# Editing a nanobody against a Deinococcus HNH domain-containing protein

Target sequence: MPRADNAIANQTTKAVIPKVVRMTVIQRDLQRCVHCASASSLEFDYLVPPTKGGAAVLGNLQLLCASCMRLKHQGR

Starting nanobody: QVQLVESGGGLVQPGRSLRLSCAASGYTLSLYDVAWYRQAPGKQRELVASIDVYGNTNYADSVKGRFTISRDNGKNTVYLQMNSLKPEDTAVYYCNVEGSEYWGQGTQVTVSS

Folding the sequences together gives this model.
């Protein structure tokens, strides 16, 4: 029988962000990318990723557009 | 806040299908939970279907098994596929993000023989 090793659970990129946190981030960031102000193709970005222990809280989230998200990951 | 435009309504015979579209401009719809509502003449607006940001759906009992809500985040659009339409489905259909007080003009669906 395989043992249940749950280290992968901490590395998921699809952690649930509570609705109140999502709406607060959207309002704080004015529905725009914090890097370029685009209103298109926005995503919730973790400052500290969940795979590194980052929590789904207001201080660890921002809105980025797909282009700025891609640039951030390229400059890691 | 978010402004939405409904389209895809029309006059169809009972048993036919229609697909409604809900498009946003200037806003990223995938950040929001979205729902379809309908309002028949003389009746209150009622929830028909909802989809959250993770893709979880809910339906009014009167439409379960016939209607399907979906989203295409690449097209910034939410859909309502309406199959096996009945005269009782006749209404103006609206999409809205949860908590918004803004209502668009809606799209008329009329099911009549």
């Amino acid at each position: 029988m395989p043992r249940a090793d749950n280290a992968i659970a901490n590395q998921t990129t699809k952690a649930v962000i509570p609705k109140v946190v999502r709406m607060t981030v959207i309002q704080r960031d004015l529905q725009r990318c914090v890097h370029c102000a685009s209103a298109s193709s926005l995503e919730f970005d973790y400052l500290v990723p969940p795979t590194k222990g980052g929590a789904a809280v207001l201080g660890n989230l921002q809105l980025l557009c797909a282009s700025c998200m891609r640039l951030k990951h390229q400059g890691r | 806040q978010v402004q939405l435009v409904e389209s895809g309504g029309g006059l169809v015979q009972p048993g036919r299908s229609l697909r409604l579209s809900c498009a946003a401009s200037g806003y990223t719809l995938s950040l929001y939970d979205v729902a379809w509502y309908r309002q028949a003449p003389g009746k209150q607006r009622e929830l028909v279907a909802s989809i959250d940001v993770y893709g979880n759906t809910n339906y009014a009992d009167s439409v379960k098994g016939r209607f399907t809500i979906s989203r295409d985040n690449g097209k910034n659009t939410v859909y309502l596929q309406m199959n096996s339409l009945k005269p009782e489905d006749t209404a103006v259909y609206y999409c809205n993000v949860e908590g918004s007080e803004y209502w668009g003009q809606g799209t008329q669906v009329t099911v009549s023989s």

The site on this HNH domain-containing protein includes helical residues Lys19, Arg22, Met23 and Ile26, strand residues Leu42 to Phe44 and Leu63, and loop residues Ala15 to Ile17, Gln31 and Ala39 to Ser41. Numbering is sequential along each chain and follows no antibody scheme.

Every structure and outcome here reflects a computational model's view of the interface, not an experiment. Each candidate edits the reference, meaning the best nanobody so far, and is compared with it.

## Candidate 1

Binder Tyr54, in CDR2, rests against target Val16 and hydrogen-bonds to the Ile17 backbone. What would you expect Tyr54 to Phe to do to binding?

Prediction: Probably weaken it greatly. No reliable binding arrangement emerges. Phe keeps the ring and lacks only the hydroxyl, which suggests that the hydrogen bond is an important anchor.

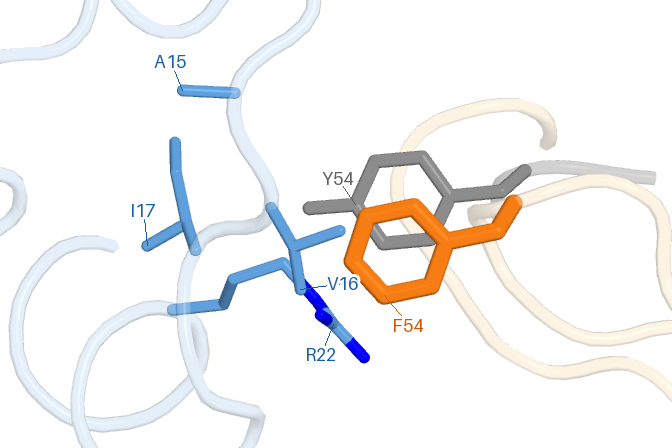
Tyr54 to Phe overlaid on the reference pose, with the old side chain gray, the new one orange and target Val16 and Ile17 blue. Dashes in these pictures mark polar contacts in a single prediction; the description keeps to bonds found in a majority of the models.

## Candidate 2

Binder Tyr32, in CDR1, lies against target Met23 and Ile26 and hydrogen-bonds to Gln31. Should Tyr32 to Glu be avoided?

Prediction: Yes, modelled binding drops. Glu32 contacts target Lys19, Arg22 and Met23 and forms a salt bridge with Arg22, but binder Glu98 loses its bridge to Lys19. Another acid may simply compete for basic residues that already have partners.

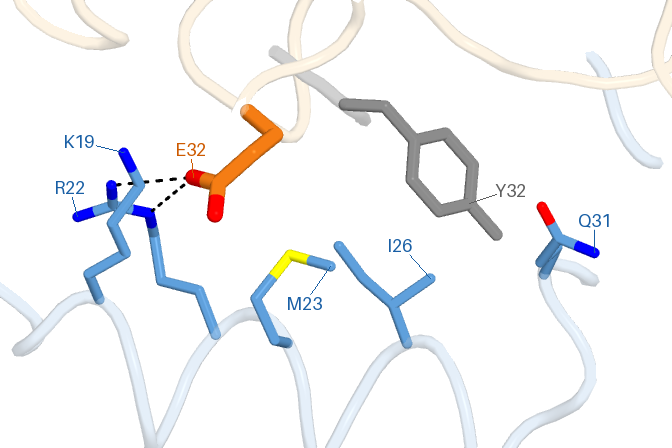
Tyr32 to Glu, with target Lys19, Arg22, Met23, Ile26 and Gln31.

## Candidate 3

Binder Asp33, in CDR1, forms salt bridges with target Lys19 and Arg22. Assume Asp33 to Gln is introduced. Is binding predicted to drop?

Prediction: Yes, it is expected to fall. Gln33 only grazes Arg22, and the nanobody shifts, trading some CDR1 hydrogen bonds for others. A neutral amide probably cannot replace the attraction between opposite charges.

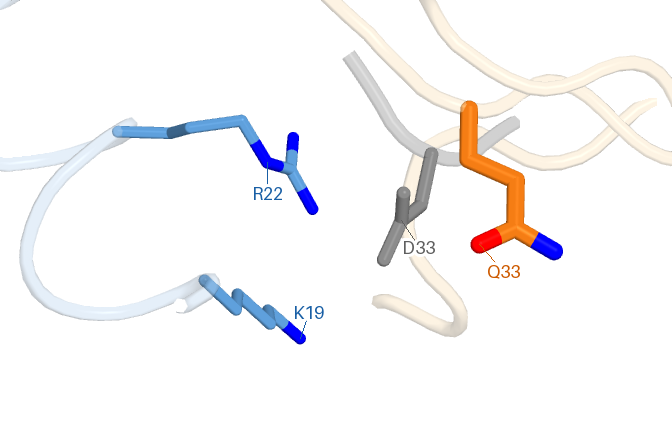
Asp33 to Gln, with target Lys19 and Arg22.

## Candidate 4

Tyr54 to Thr replaces the binder side chain that meets target Val16 and the Ile17 backbone. Keep or toss?

Prediction: Toss; computed binding is far worse. The model cannot place this nanobody with confidence. Thr has a hydroxyl, but is probably too short to present it where Tyr does.

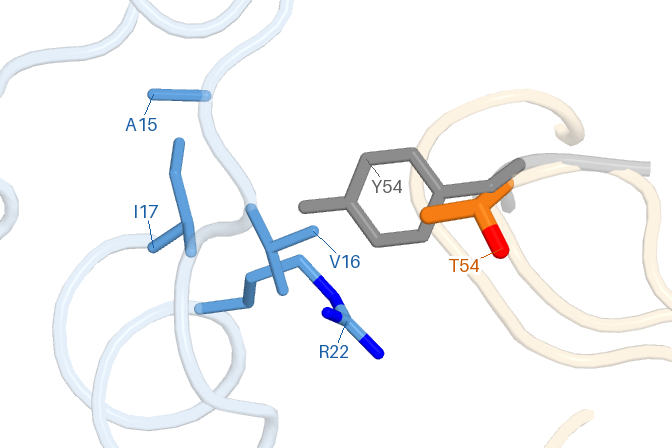
Tyr54 to Thr overlaid on the reference pose, near target Val16 and Ile17.

## Candidate 5

Binder Tyr54 contacts target Val16 and Ile17, while Glu98, in CDR3, pairs with target Lys19. Is binding up, down or flat after Tyr54 to Trp plus Glu98 to Trp?

Prediction: Sharply down, with no dependable model of the complex. Added bulk, the missing hydroxyl or the lost charge could each contribute, and the two edits cannot be separated here.

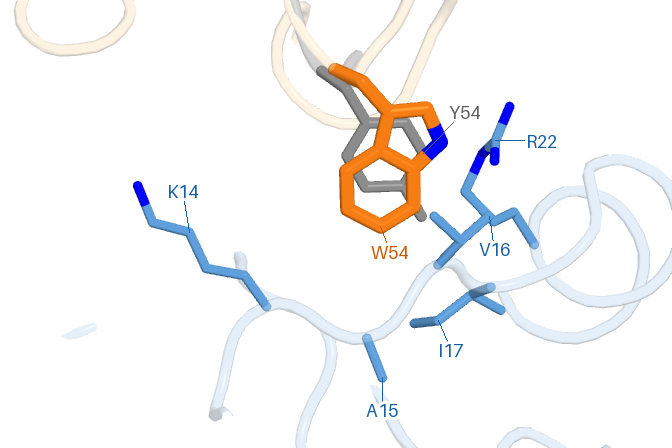
Tyr54 to Trp overlaid on the reference pose, near target Lys14 to Ile17.

## Candidate 6

Binder Thr28, in CDR1, hydrogen-bonds to the target backbone at Ala39, Ser41 and Leu42, and sits against the latter two. What is the verdict on Thr28 to Val?

Prediction: Neutral. Expected binding is about the same, and the starting design remains the reference. In a shifted pose, Val28 touches target Gln31, Ala39 and Leu42. The backbones of binder Gly26 and Val28 bond to target Gln31, and binder Ser30 to the target Leu42 backbone. These gains may offset the missing hydroxyl and the contacts lost by binder Val53 and Glu98.

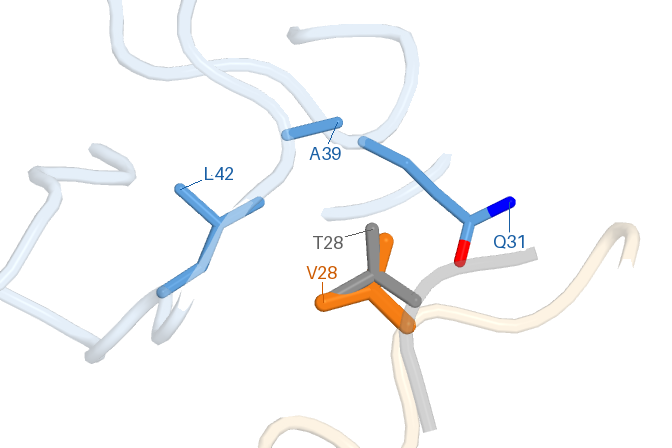
Thr28 to Val, with the reference overlaid on the new pose, near target Gln31, Ala39 and Leu42.

## Candidate 7

Binder Leu31 nestles among target Ile26, Leu42, Phe44 and Leu63, and its neighbour Tyr32 meets target Met23, Ile26 and Gln31. How would you expect Leu31 to His plus Tyr32 to Lys to affect binding?

Prediction: Probably weaken it severely. No convincing pose is found. Polar His may suit the hydrophobic patch poorly, and Lys may be repelled by the target's basic helix, though neither edit is tested alone.

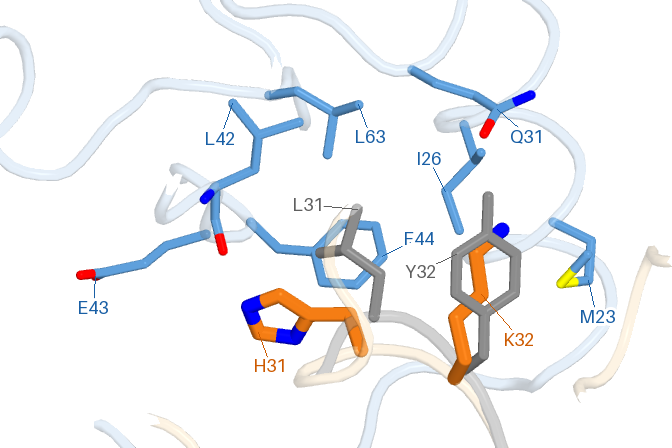
Leu31 to His and Tyr32 to Lys overlaid on the reference pose, near target Met23, Ile26, Leu42 and Phe44.

## Candidate 8

Binder Tyr27, in CDR1, leans on target Gln31, and binder Asp33 pairs with target Lys19 and Arg22. Should Tyr27 to Asp plus Asp33 to Thr be avoided?

Prediction: Yes, computed binding falls steeply, and the nanobody's placement becomes uncertain. The pair removes both a ring used for packing and the acid facing the helix, and either loss could matter.

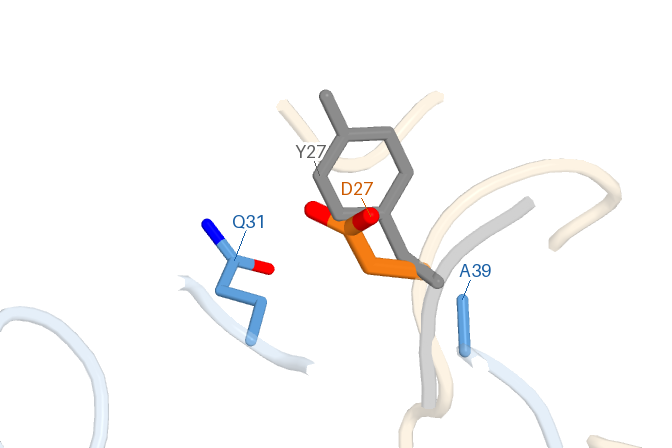
Tyr27 to Asp, with target Gln31 and Ala39.

## Candidate 9

Binder Thr28 bonds to the target backbone at Ala39, Ser41 and Leu42, while binder Leu31 occupies the hydrophobic patch. Assume Thr28 to Ser and Leu31 to Ile are introduced. Is binding predicted to drop?

Prediction: No, it is predicted to rise, and both edits enter the reference. Ser28 keeps hydrogen bonds to target Ala39 and Leu42, and binder Ser30 gains one to the Leu42 backbone. Ile31 touches target Ile26, Leu42, Phe44 and Leu63, as Leu did. Similar chemistry in different shapes may seat CDR1 better, but the credit belongs to the pair.

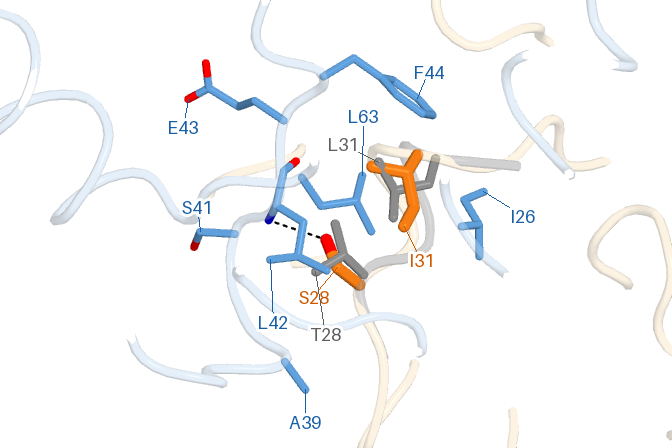
Thr28 to Ser and Leu31 to Ile, with target Ile26, Ala39, Leu42, Phe44 and Leu63.

## Candidate 10

Binder Gly26, in CDR1, just brushes target Ala39, and binder Tyr54 holds target Val16 and Ile17. Gly26 to Phe plus Tyr54 to Ser: keep or toss?

Prediction: Toss; modelled binding is much weaker. Phe26 still only skims Ala39, and Ser54 makes no lasting contact. Losing Tyr54 is the likelier cause, given the single edits there, although Phe26 may contribute.

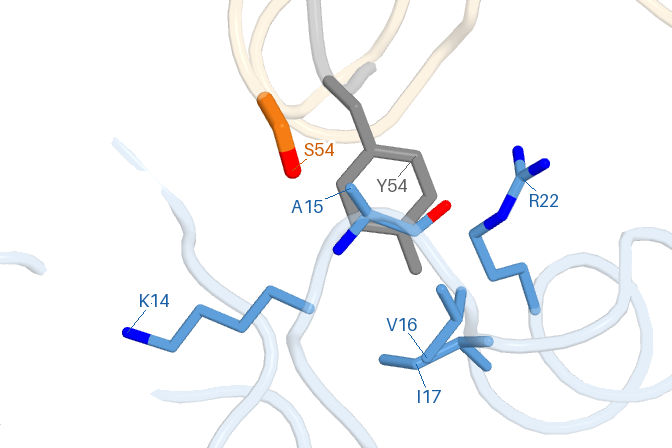
Tyr54 to Ser, with target Lys14 to Ile17 and Arg22.

## Candidate 11

In the current reference, binder Tyr32 touches target Ile26 and hydrogen-bonds to Gln31. Is binding up, down or flat after Tyr32 to Ser?

Prediction: Up, so Ser32 joins the reference. It hardly reaches Ile26, but binder Tyr102, in CDR3, now rests against target Gln31 and hydrogen-bonds to it. Binder Glu98 loses contact with target Lys19. Removing the large ring plausibly makes room for Tyr102, so the benefit may be indirect.

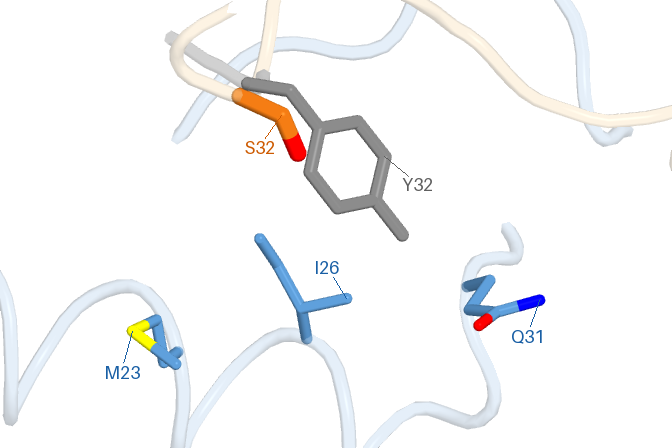
Tyr32 to Ser, with target Met23, Ile26 and Gln31.

## Candidate 12

Binder Asp33 pairs with target Lys19 and Arg22, and Val53, in CDR2, lies against that same arginine. What is the verdict on Asp33 to Thr plus Val53 to Ile?

Prediction: Unfavourable, with weaker binding expected. Thr33 only glances off Arg22. Ile53 keeps its contact there and also reaches target Phe44, while binder Glu98 touches target Lys19 again. The extra packing apparently fails to repay the lost salt bridges.

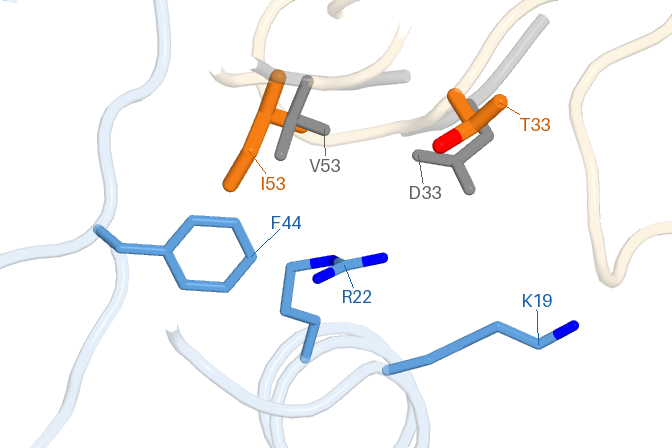
Asp33 to Thr and Val53 to Ile, with target Lys19, Arg22 and Phe44.

## Candidate 13

Binder Tyr27 rests on target Gln31, and binder Ile31 covers the hydrophobic patch. What would you expect from Tyr27 to Trp plus Ile31 to Val?

Prediction: Probably much weaker binding. The model settles on no trustworthy arrangement. Trp may be too bulky, or Val too small to fill the patch, but their effects are not separated.

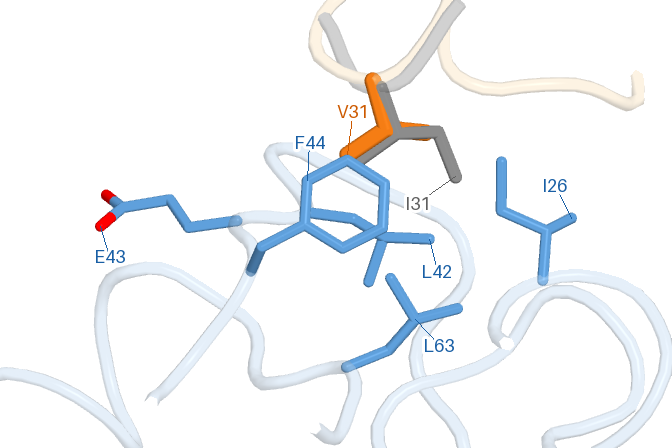
Ile31 to Val, with target Ile26, Leu42, Phe44 and Leu63.

## Candidate 14

Tyr27 to His changes only the binder ring lying against target Gln31. Should it be avoided?

Prediction: Yes, computed binding drops a long way. Yet His27 still lies against Gln31 and adds a hydrogen bond to it, and binder Tyr54 gains one to the target Ala15 backbone. These contacts do not explain the loss.

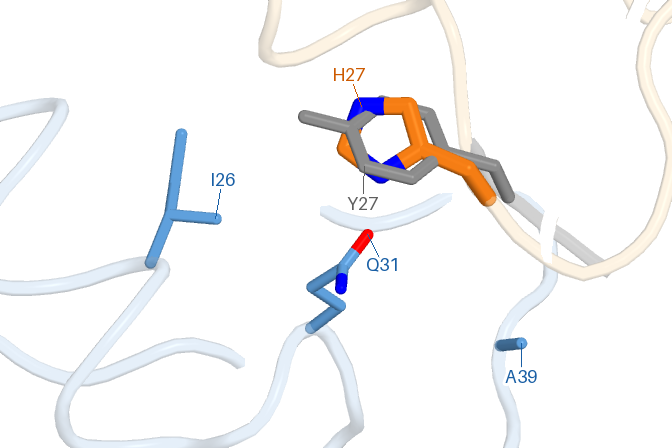
Tyr27 to His, with target Ile26, Gln31 and Ala39.

## Candidate 15

Assume Asp33 to Gly removes the binder side chain that bridges target Lys19 and Arg22. Is binding predicted to drop?

Prediction: Yes, it is expected to weaken. Gly33 has no persistent contact with the target. Designs with Gln or Thr here also fare worse, pointing to the missing negative charge as the shared cause.

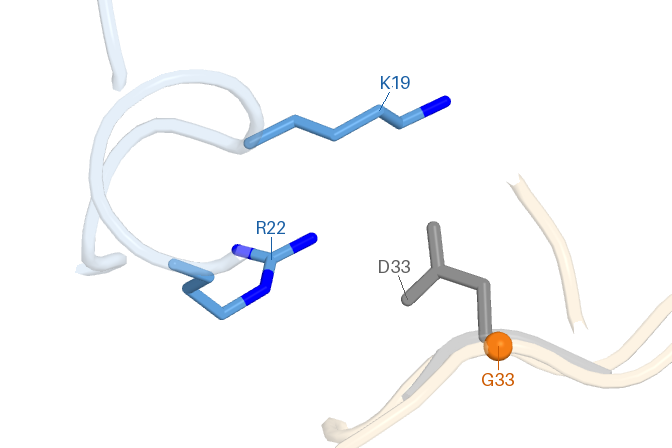
Asp33 to Gly, with target Lys19 and Arg22.

## Candidate 16

Binder Ile31 contacts target Ile26, Leu42, Phe44 and Leu63, while Ser100, in CDR3, has no regular target partner. Ile31 to Leu plus Ser100 to Thr: keep or toss?

Prediction: Toss; modelled binding worsens greatly. Leu31 meets the same patch plus target Glu43, and Thr100 brushes target Met23. Binder Ser28 loses its backbone hydrogen bond with target Ala39. Ile may position CDR1 better than Leu, consistent with candidate 9, but neither comparison isolates it.

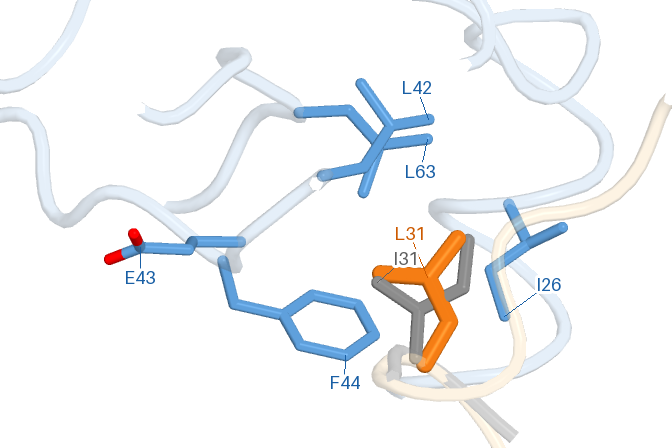
Ile31 to Leu, with target Ile26, Leu42, Glu43, Phe44 and Leu63.

## Which design comes out best?

Candidate 11 does, carrying Thr28 to Ser, Leu31 to Ile and Tyr32 to Ser. Its predicted binding is far better than the starting nanobody's, with moderate confidence in the modelled interface.

Final nanobody: QVQLVESGGGLVQPGRSLRLSCAASGYSLSISDVAWYRQAPGKQRELVASIDVYGNTNYADSVKGRFTISRDNGKNTVYLQMNSLKPEDTAVYYCNVEGSEYWGQGTQVTVSS

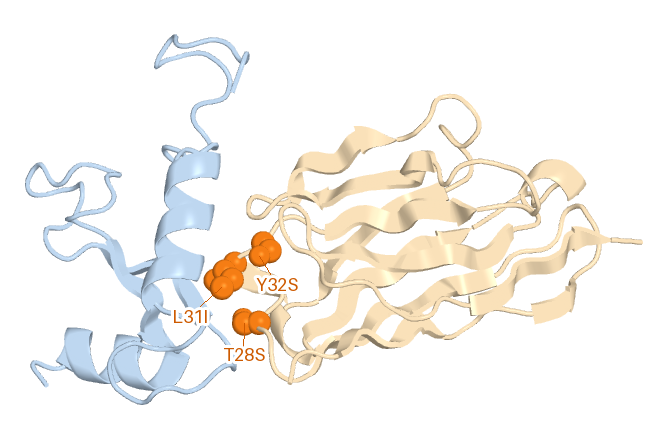
The final complex, with the target pale blue, the binder pale orange and its changed side chains, Ser28, Ile31 and Ser32, as orange spheres.

## What does this target want from a binder?

The predictions favour an acid at binder position 33, facing target Lys19 and Arg22, with binder Val53 alongside the arginine. They favour Tyr at 54, whose ring and hydroxyl appear to work together at target Val16 and Ile17. At 31 they favour an aliphatic side chain, Ile in the best design, against target Ile26, Leu42, Phe44 and Leu63.

Around these anchors, the preferred binder has serines at 28 and 30 bonding to the target backbone, a small residue at 32, and tyrosines at 27 and 102 against target Gln31.

The predictions argue against replacing binder Tyr54 or Tyr27, neutralising Asp33, or putting Glu at 32, even when an edit brings a new hydrogen bond or salt bridge.